Client: The target is an HTH cro/C1-type domain-containing protein from Legionellales.

Target sequence: MEKVNLTKQFAYRLRDAMIAAGHNSQRSPSGVCIHKLAEMTGYSLQICRKYLRGEVIPDPVKLIEIASKLNVSPGWLLFGETHNDPGTSKEHITISKSLLHHIFTKAACLYNRELVEDDVSDFLMDLINDISLINATEEQSKKIIDLAISSVSHFRHSQRT

Starting minibinder: MSIIEEFKKRIEEFLKKIEDADEKSQKYVAKKLGKYFLKYGNFSEEEYSELKEYLKVFEEKLQ

Folding the sequences together gives this model.
Amino acid sequence: MEKVNLTKQFAYRLRDAMIAAGHNSQRSPSGVCIHKLAEMTGYSLQICRKYLRGEVIPDPVKLIEIASKLNVSPGWLLFGETHNDPGTSKEHITISKSLLHHIFTKAACLYNRELVEDDVSDFLMDLINDISLINATEEQSKKIIDLAISSVSHFRHSQRT
Amino acid sequence: MSIIEEFKKRIEEFLKKIEDADEKSQKYVAKKLGKYFLKYGNFSEEEYSELKEYLKVFEEKLQ
């Protein structure tokens, strides 16, 4: 594996972790606020920008500090593997209670079918995770939720064949 | 309207609903919605193959 790919993959995961921690920015090209990264770590804007561009990987002490502030494991941040394999759930999801309530309210139409309930749970977990990662207003997020659930329901129950 | 056309219409209708979100969020959601429909929907093998190719081309356009 080339060193450049590792630093770019780290940058992608760092951005994803910042979004999951609620540090998204509608004005930033990267989708995250570089100043919030600098503020939480005490590092310069210059070095934070290099991390987010995939130009350098922090040393282990800085990596642990960044991971701690973002509530993710350092191993995941650096390597991207779910070392939280089946049977562990160390990953954290940040989502407002209002959006979570909205998802559960709308999801009722997906149940009470002849379908496997694990599919519905998998879909809802995917949706919750993705809603927590997007940089959208609460109103936009509710529109995303409504469309995703109604469309999945529609395509699951369409009579064709 | 075919199920293929309904799929594409719902993707485009959604992009219109979030047109004022930032570019990264628009791309992220557009990519994920199609995958939700395809993964959790009920499609024939032919429909699945056609929609999978549509999403591949669609994602390349978002670059």

Consultant: Every structure and outcome here comes from prediction, and no binding has been measured.

Client: What does S25L do, in the binder's second helix?

Consultant: It is predicted to be neutral. Ser25 hydrogen-bonds to the backbone of target Asn135. Leucine cannot, and rests against target Ile134 and Ala136 instead, while binder Val29 loses Ile134. The trade seems even, and the starting sequence remains the working design.

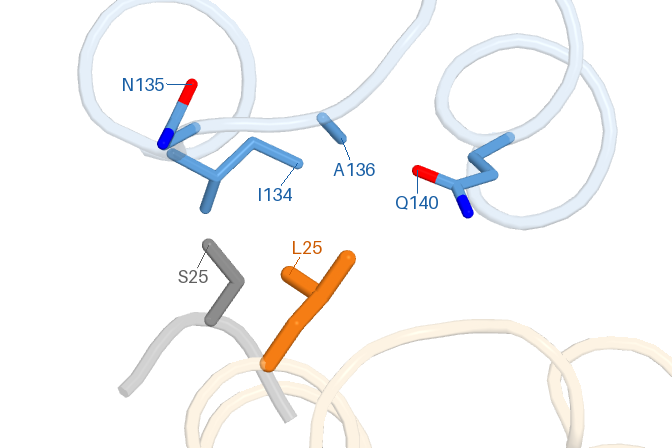
S25L near target Ile134, Asn135, Ala136 and Gln140, with the old side chain gray, the new one orange and target residues blue. Dashes in these pictures mark polar contacts in a single prediction; only those that persist from model to model count as bonds in the text.

Client: And E13I+Y28M, in the first and second helices?

Consultant: Computed binding holds level, so neither is kept. Position 13 makes no consistent target contact with either side chain. Met28 keeps the tyrosine's packing against target Leu133 and Ile134 but loses Asp130, suggesting that the tyrosine's hydrogen bond to that residue is dispensable.

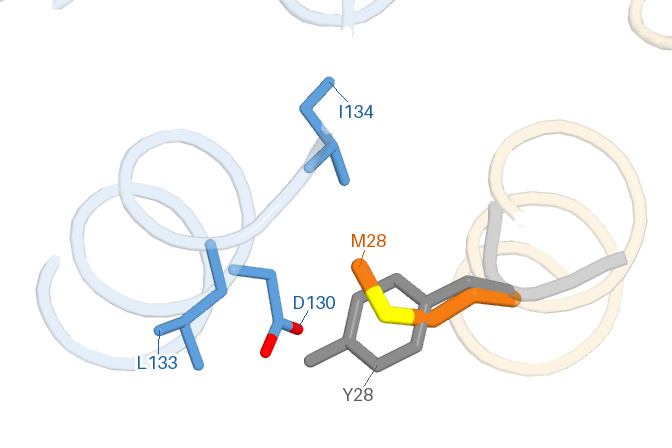
Y28M beside target Asp130, Leu133 and Ile134.

Client: What about F37G+E47W, in the second and third helices?

Consultant: That mutant is predicted to bind far worse, and cannot be placed reliably on the target. Phe37 lies against target Ser151 and Phe155, and Glu47 forms a salt bridge with target Arg160. Glycine removes a hydrophobic side chain and may loosen the helix, while tryptophan removes the charge. Either could be responsible.

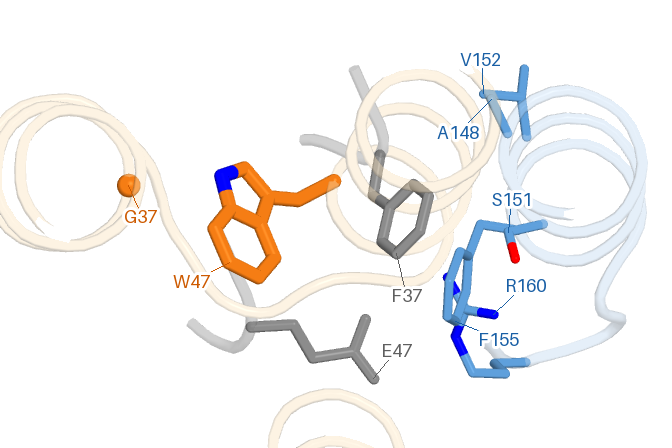
F37G+E47W overlaid on the earlier pose, with target Ala148, Ser151, Val152, Phe155 and Arg160.

Client: How does I3T+E6Y fare, early in the first helix?

Consultant: It brings a large predicted loss, with no trustworthy binding arrangement. Ile3 and Glu6 both touch target Phe155, and Glu6 hydrogen-bonds to target His154. Threonine offers less hydrophobic surface, and tyrosine may be too bulky, but their effects cannot be separated.

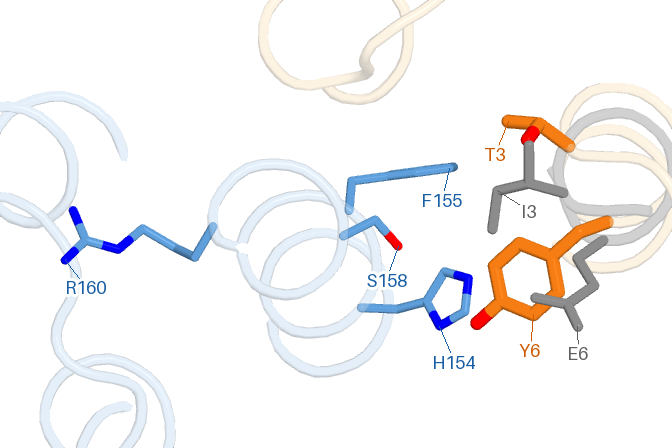
I3T+E6Y near target His154, Phe155, Ser158 and Arg160.

Client: What happens with G41V, in the loop after the second helix?

Consultant: Computed binding goes down sharply, and the mutant's position is uncertain. Gly41 only grazes target Phe155 and Arg156, but its binder neighbors Tyr40 and Asn42 hydrogen-bond to the target through their backbones. The turn may need a shape, or a close fit, that only glycine allows.

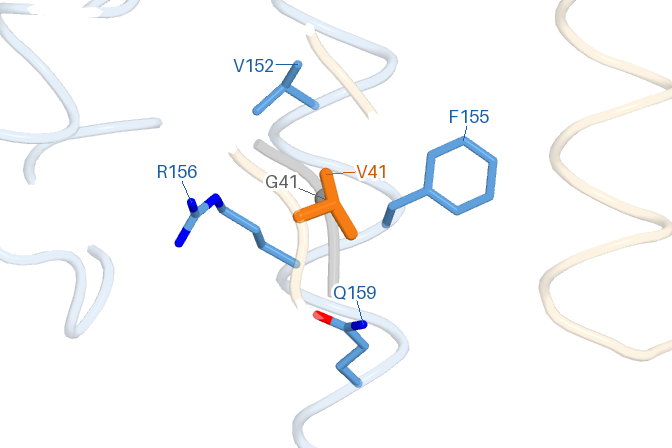
G41V with target Val152, Phe155, Arg156 and Gln159.

Client: And reversing a charge in the first helix with K17E?

Consultant: Predicted binding is about the same. Lys17 hardly reaches target Lys143, whereas glutamate forms a salt bridge with it. Meanwhile binder Val29 loses target Ile144 and binder Leu33 loses target Ala148, which may cancel any benefit. It is not kept.

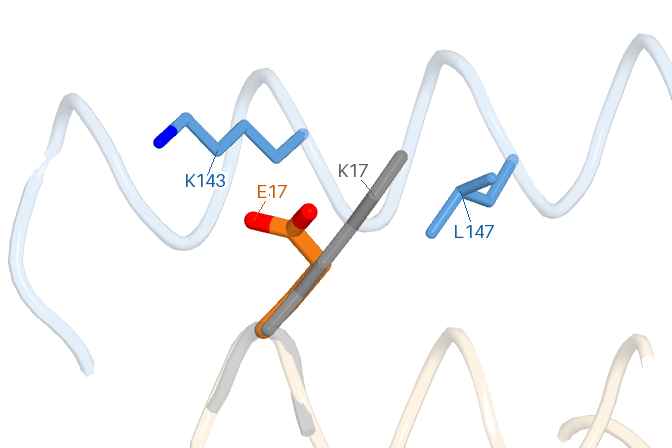
K17E beside target Lys143 and Leu147.

Client: What about K32E, in the second helix?

Consultant: It is predicted to be deleterious, and leaves the docking in doubt. Lys32 lies against target Asp130, so glutamate would put like charges together. Repulsion is the likely explanation.

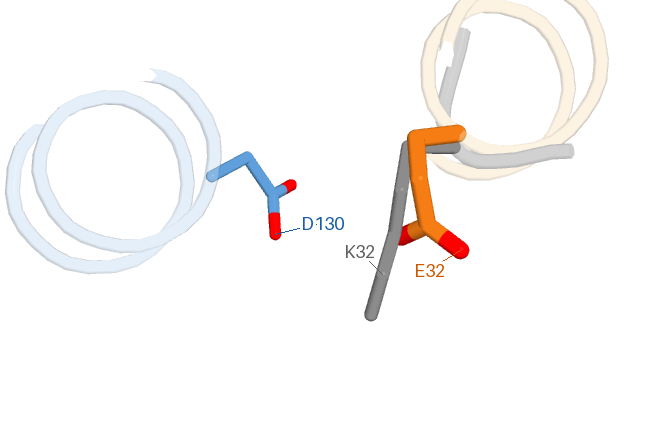
K32E with target Asp130.

Client: How does I3M+R10N come out, both in the first helix?

Consultant: Computed binding falls steeply, with no dependable placement. Arg10 hydrogen-bonds to target Ser151 and extends across His154 and Phe155, a reach asparagine lacks. Methionine also replaces the branched Ile3 against target Phe155, so the loss cannot be assigned to Arg10 alone.

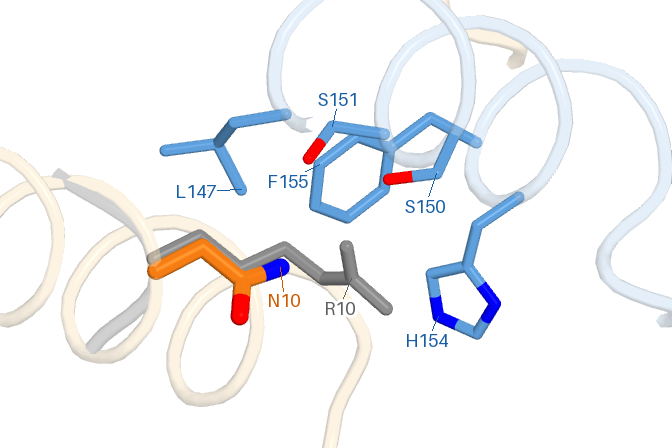
R10N overlaid on the earlier pose, with target Leu147, Ser150, Ser151, His154 and Phe155.

Client: Back at position 17, what does K17S do?

Consultant: It is predicted to make no real difference, and Lys17 stays. Serine, like lysine, has only marginal contact with target Lys143. Positive, negative and small polar side chains all fare alike, so this position appears permissive.

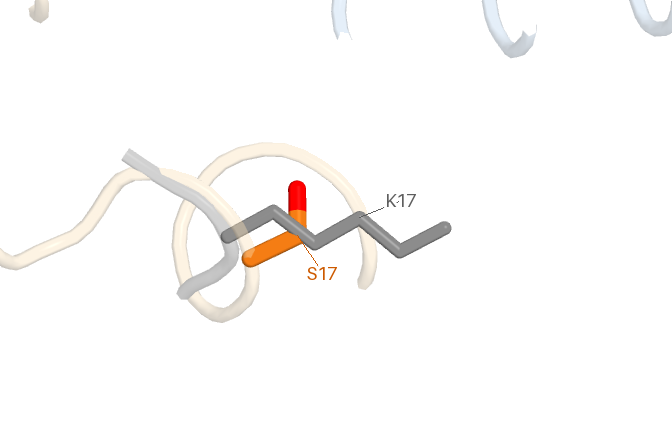
K17S, with no target residue near enough to draw.

Client: What does F37I do in the second helix?

Consultant: It gives a predicted gain and becomes the working design. Isoleucine meets target Ser151 and Phe155 just as phenylalanine does, while binder Tyr36 loses a hydrogen bond to the backbone of target Asp126. These contacts do not explain the gain, though a more compact hydrophobic side chain may fit better.

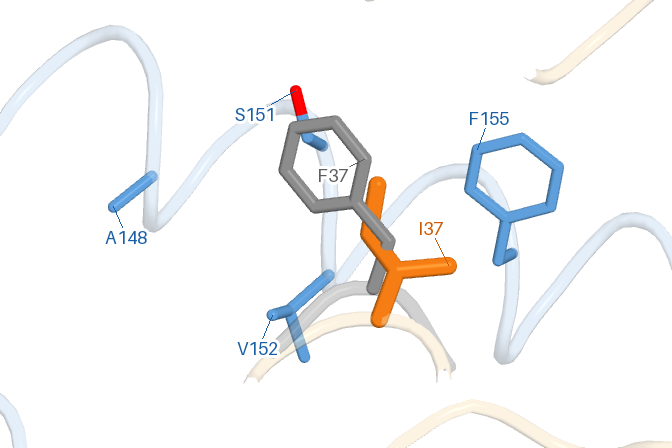
F37I among target Ala148, Ser151, Val152 and Phe155.

Client: And G41N, in the loop?

Consultant: It is predicted to bind much worse than the working design, again without a credible placement. Polar asparagine fares as badly as hydrophobic valine, although it often substitutes for glycine in turns. That suggests there is little room for a side chain beside target Phe155 and Arg156.

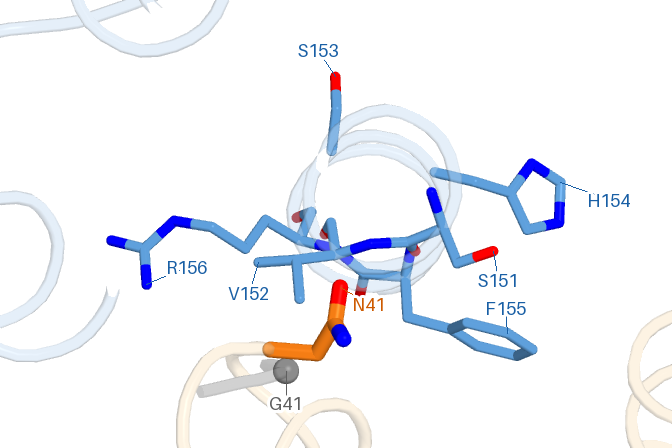
G41N overlaid on the earlier pose, with target Ser151 through Arg156.

Client: What about D20T, between the first two helices?

Consultant: Computed binding goes up, and Thr20 joins Ile37 in the working design. With Ile37 in place, Asp20 forms a salt bridge with target Lys143. Threonine gives that up, touches target Ala136 and hydrogen-bonds through its backbone to target Gln140. Binder Asp22 also gains a hydrogen bond to target Asn135. A closer fit of the loop may be worth more than the charge pair.

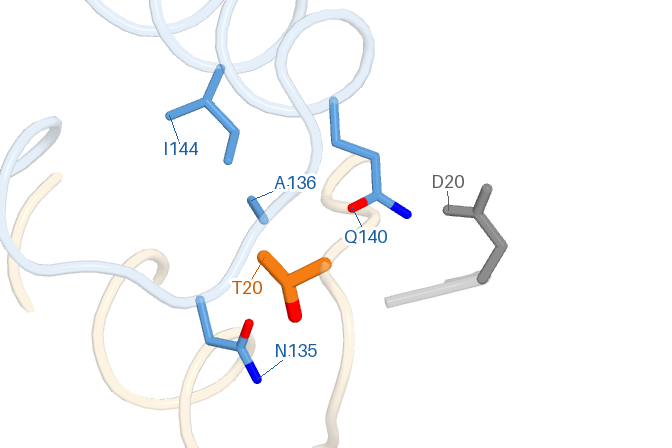
D20T with the old binder overlaid on the new pose, near target Asn135, Ala136, Gln140 and Ile144.

Client: How does F14L+K32R fare, across the first two helices?

Consultant: The pair is predicted to be beneficial, and both are carried forward. Leu14 preserves the contact with target Leu147, and Arg32 preserves the packing and salt bridge that lysine now makes with target Asp130. The differences lie along the binder's first helix: Arg10 gains a hydrogen bond to target Ser150, Glu13 reaches target Leu147 and Lys17 settles against target Lys143, while Phe7 and Arg10 lose target Phe155. The helix may sit a little differently, but neither mutation can take the credit alone.

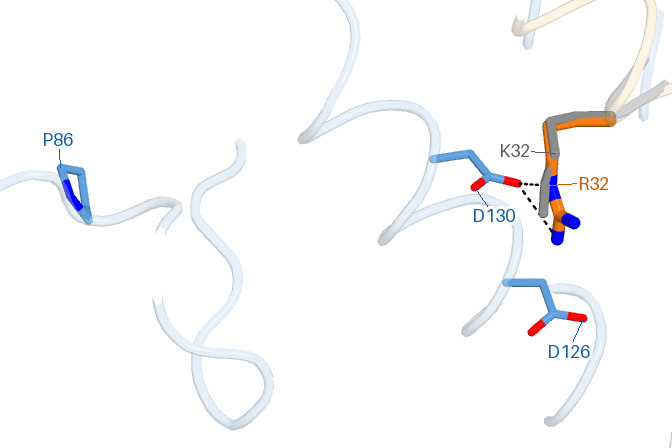
K32R near target Pro86, Asp126 and Asp130.

Client: And a larger side chain in the second helix, L33F?

Consultant: Computed binding is essentially unchanged, so Leu33 stays. Leucine touches target Ala148, and phenylalanine also reaches Leu147 and Ser151. However, binder Tyr40 loses target Val152, so the ring may gain contact at another residue's expense.

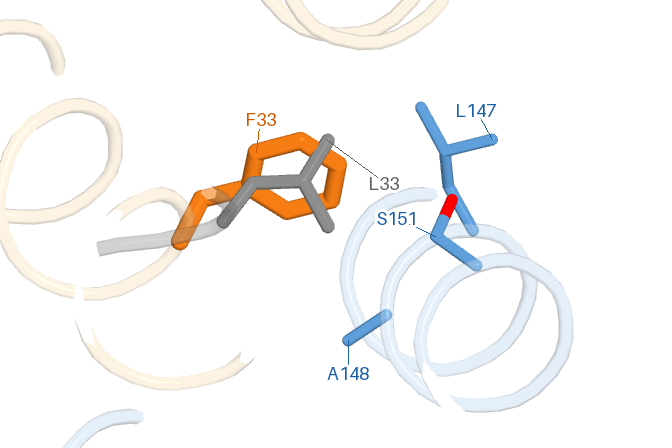
L33F against target Leu147, Ala148 and Ser151.

Client: What does F43Y do, in the loop before the third helix?

Consultant: There is neither a predicted gain nor a loss. Tyrosine keeps the ring against target Phe155 and adds contact with target Arg160. The hydroxyl seems tolerated without contributing much, and Phe43 remains.

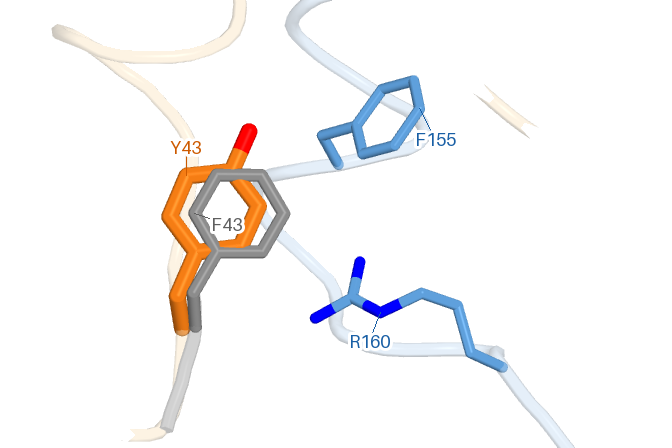
F43Y beside target Phe155 and Arg160.

Client: What about S25Q, in the second helix?

Consultant: It is predicted to bind worse and is dropped. Glutamine keeps serine's hydrogen bond to the backbone of target Asn135 and adds packing there and on Ile134. Binder Arg10 and Leu33 also gain contact with target Phe155 and Leu147, respectively. But binder Asp22 loses its hydrogen bond to Asn135, Tyr28 its packing on target Asp130, and Val29 its contact with Ile134. Leucine also displaces Val29 yet is predicted to be neutral in the earlier design, so the other losses may matter more.

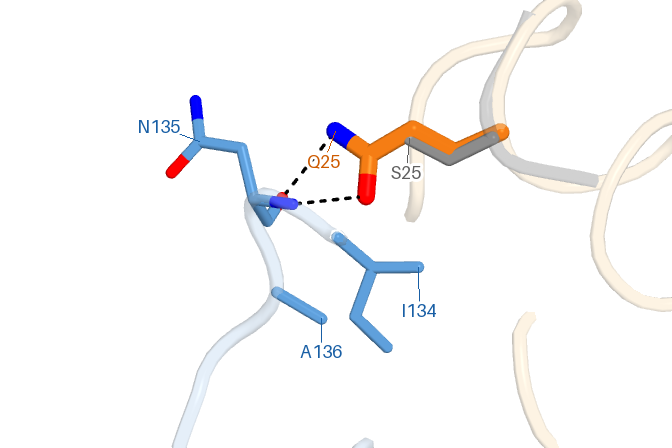
S25Q with the old binder overlaid on the new pose, near target Ile134, Asn135 and Ala136.

Client: Which design is best overall?

Consultant: The one carrying F14L+D20T+K32R+F37I. It is predicted to bind far better than the start, and its interface is modelled with confidence.

Final sequence: MSIIEEFKKRIEELLKKIETADEKSQKYVAKRLGKYILKYGNFSEEEYSELKEYLKVFEEKLQ

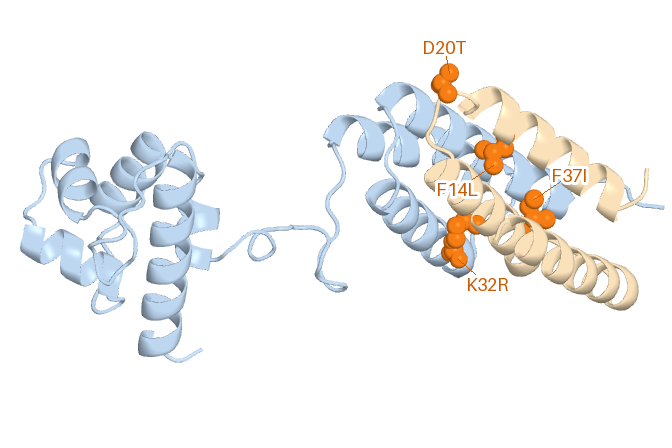
The final complex, with the target pale blue, the binder pale orange and side chains that differ from the start as orange spheres.

Client: So what does this target want from a binder?

Consultant: The predictions favor hydrophobic cover along the target's helix from Ile144 to Phe155. Binder Ile3, Ile37 and Phe43 gather around target Phe155, while Leu14, Ile18, Val29 and Leu33 cover target Ile144, Leu147 and Ala148. Isoleucine is preferred to phenylalanine at 37, and extra bulk at 33 brings no predicted benefit.

The target's acidic Asp126 and Asp130 suit positive side chains and hydrogen-bond donors: binder Arg32, Lys39, Tyr36 and Tyr40, although the last three are never varied. Both tyrosines also lie against target Phe123. Binder Glu6, Arg10 and Glu47 supply polar partners for target His154, Ser150 and Arg160, respectively, and are prudent to keep, though each is changed only in a pair.

In the binder's loops, the predictions favor threonine at 20 and glycine at 41, while position 17 in the first helix is tolerant. They disfavor a side chain at 41, a negative charge at 32, glutamine at 25, and paired changes that disturb the cluster around target Phe155. An added contact is not enough in itself for a predicted gain, especially when others are lost.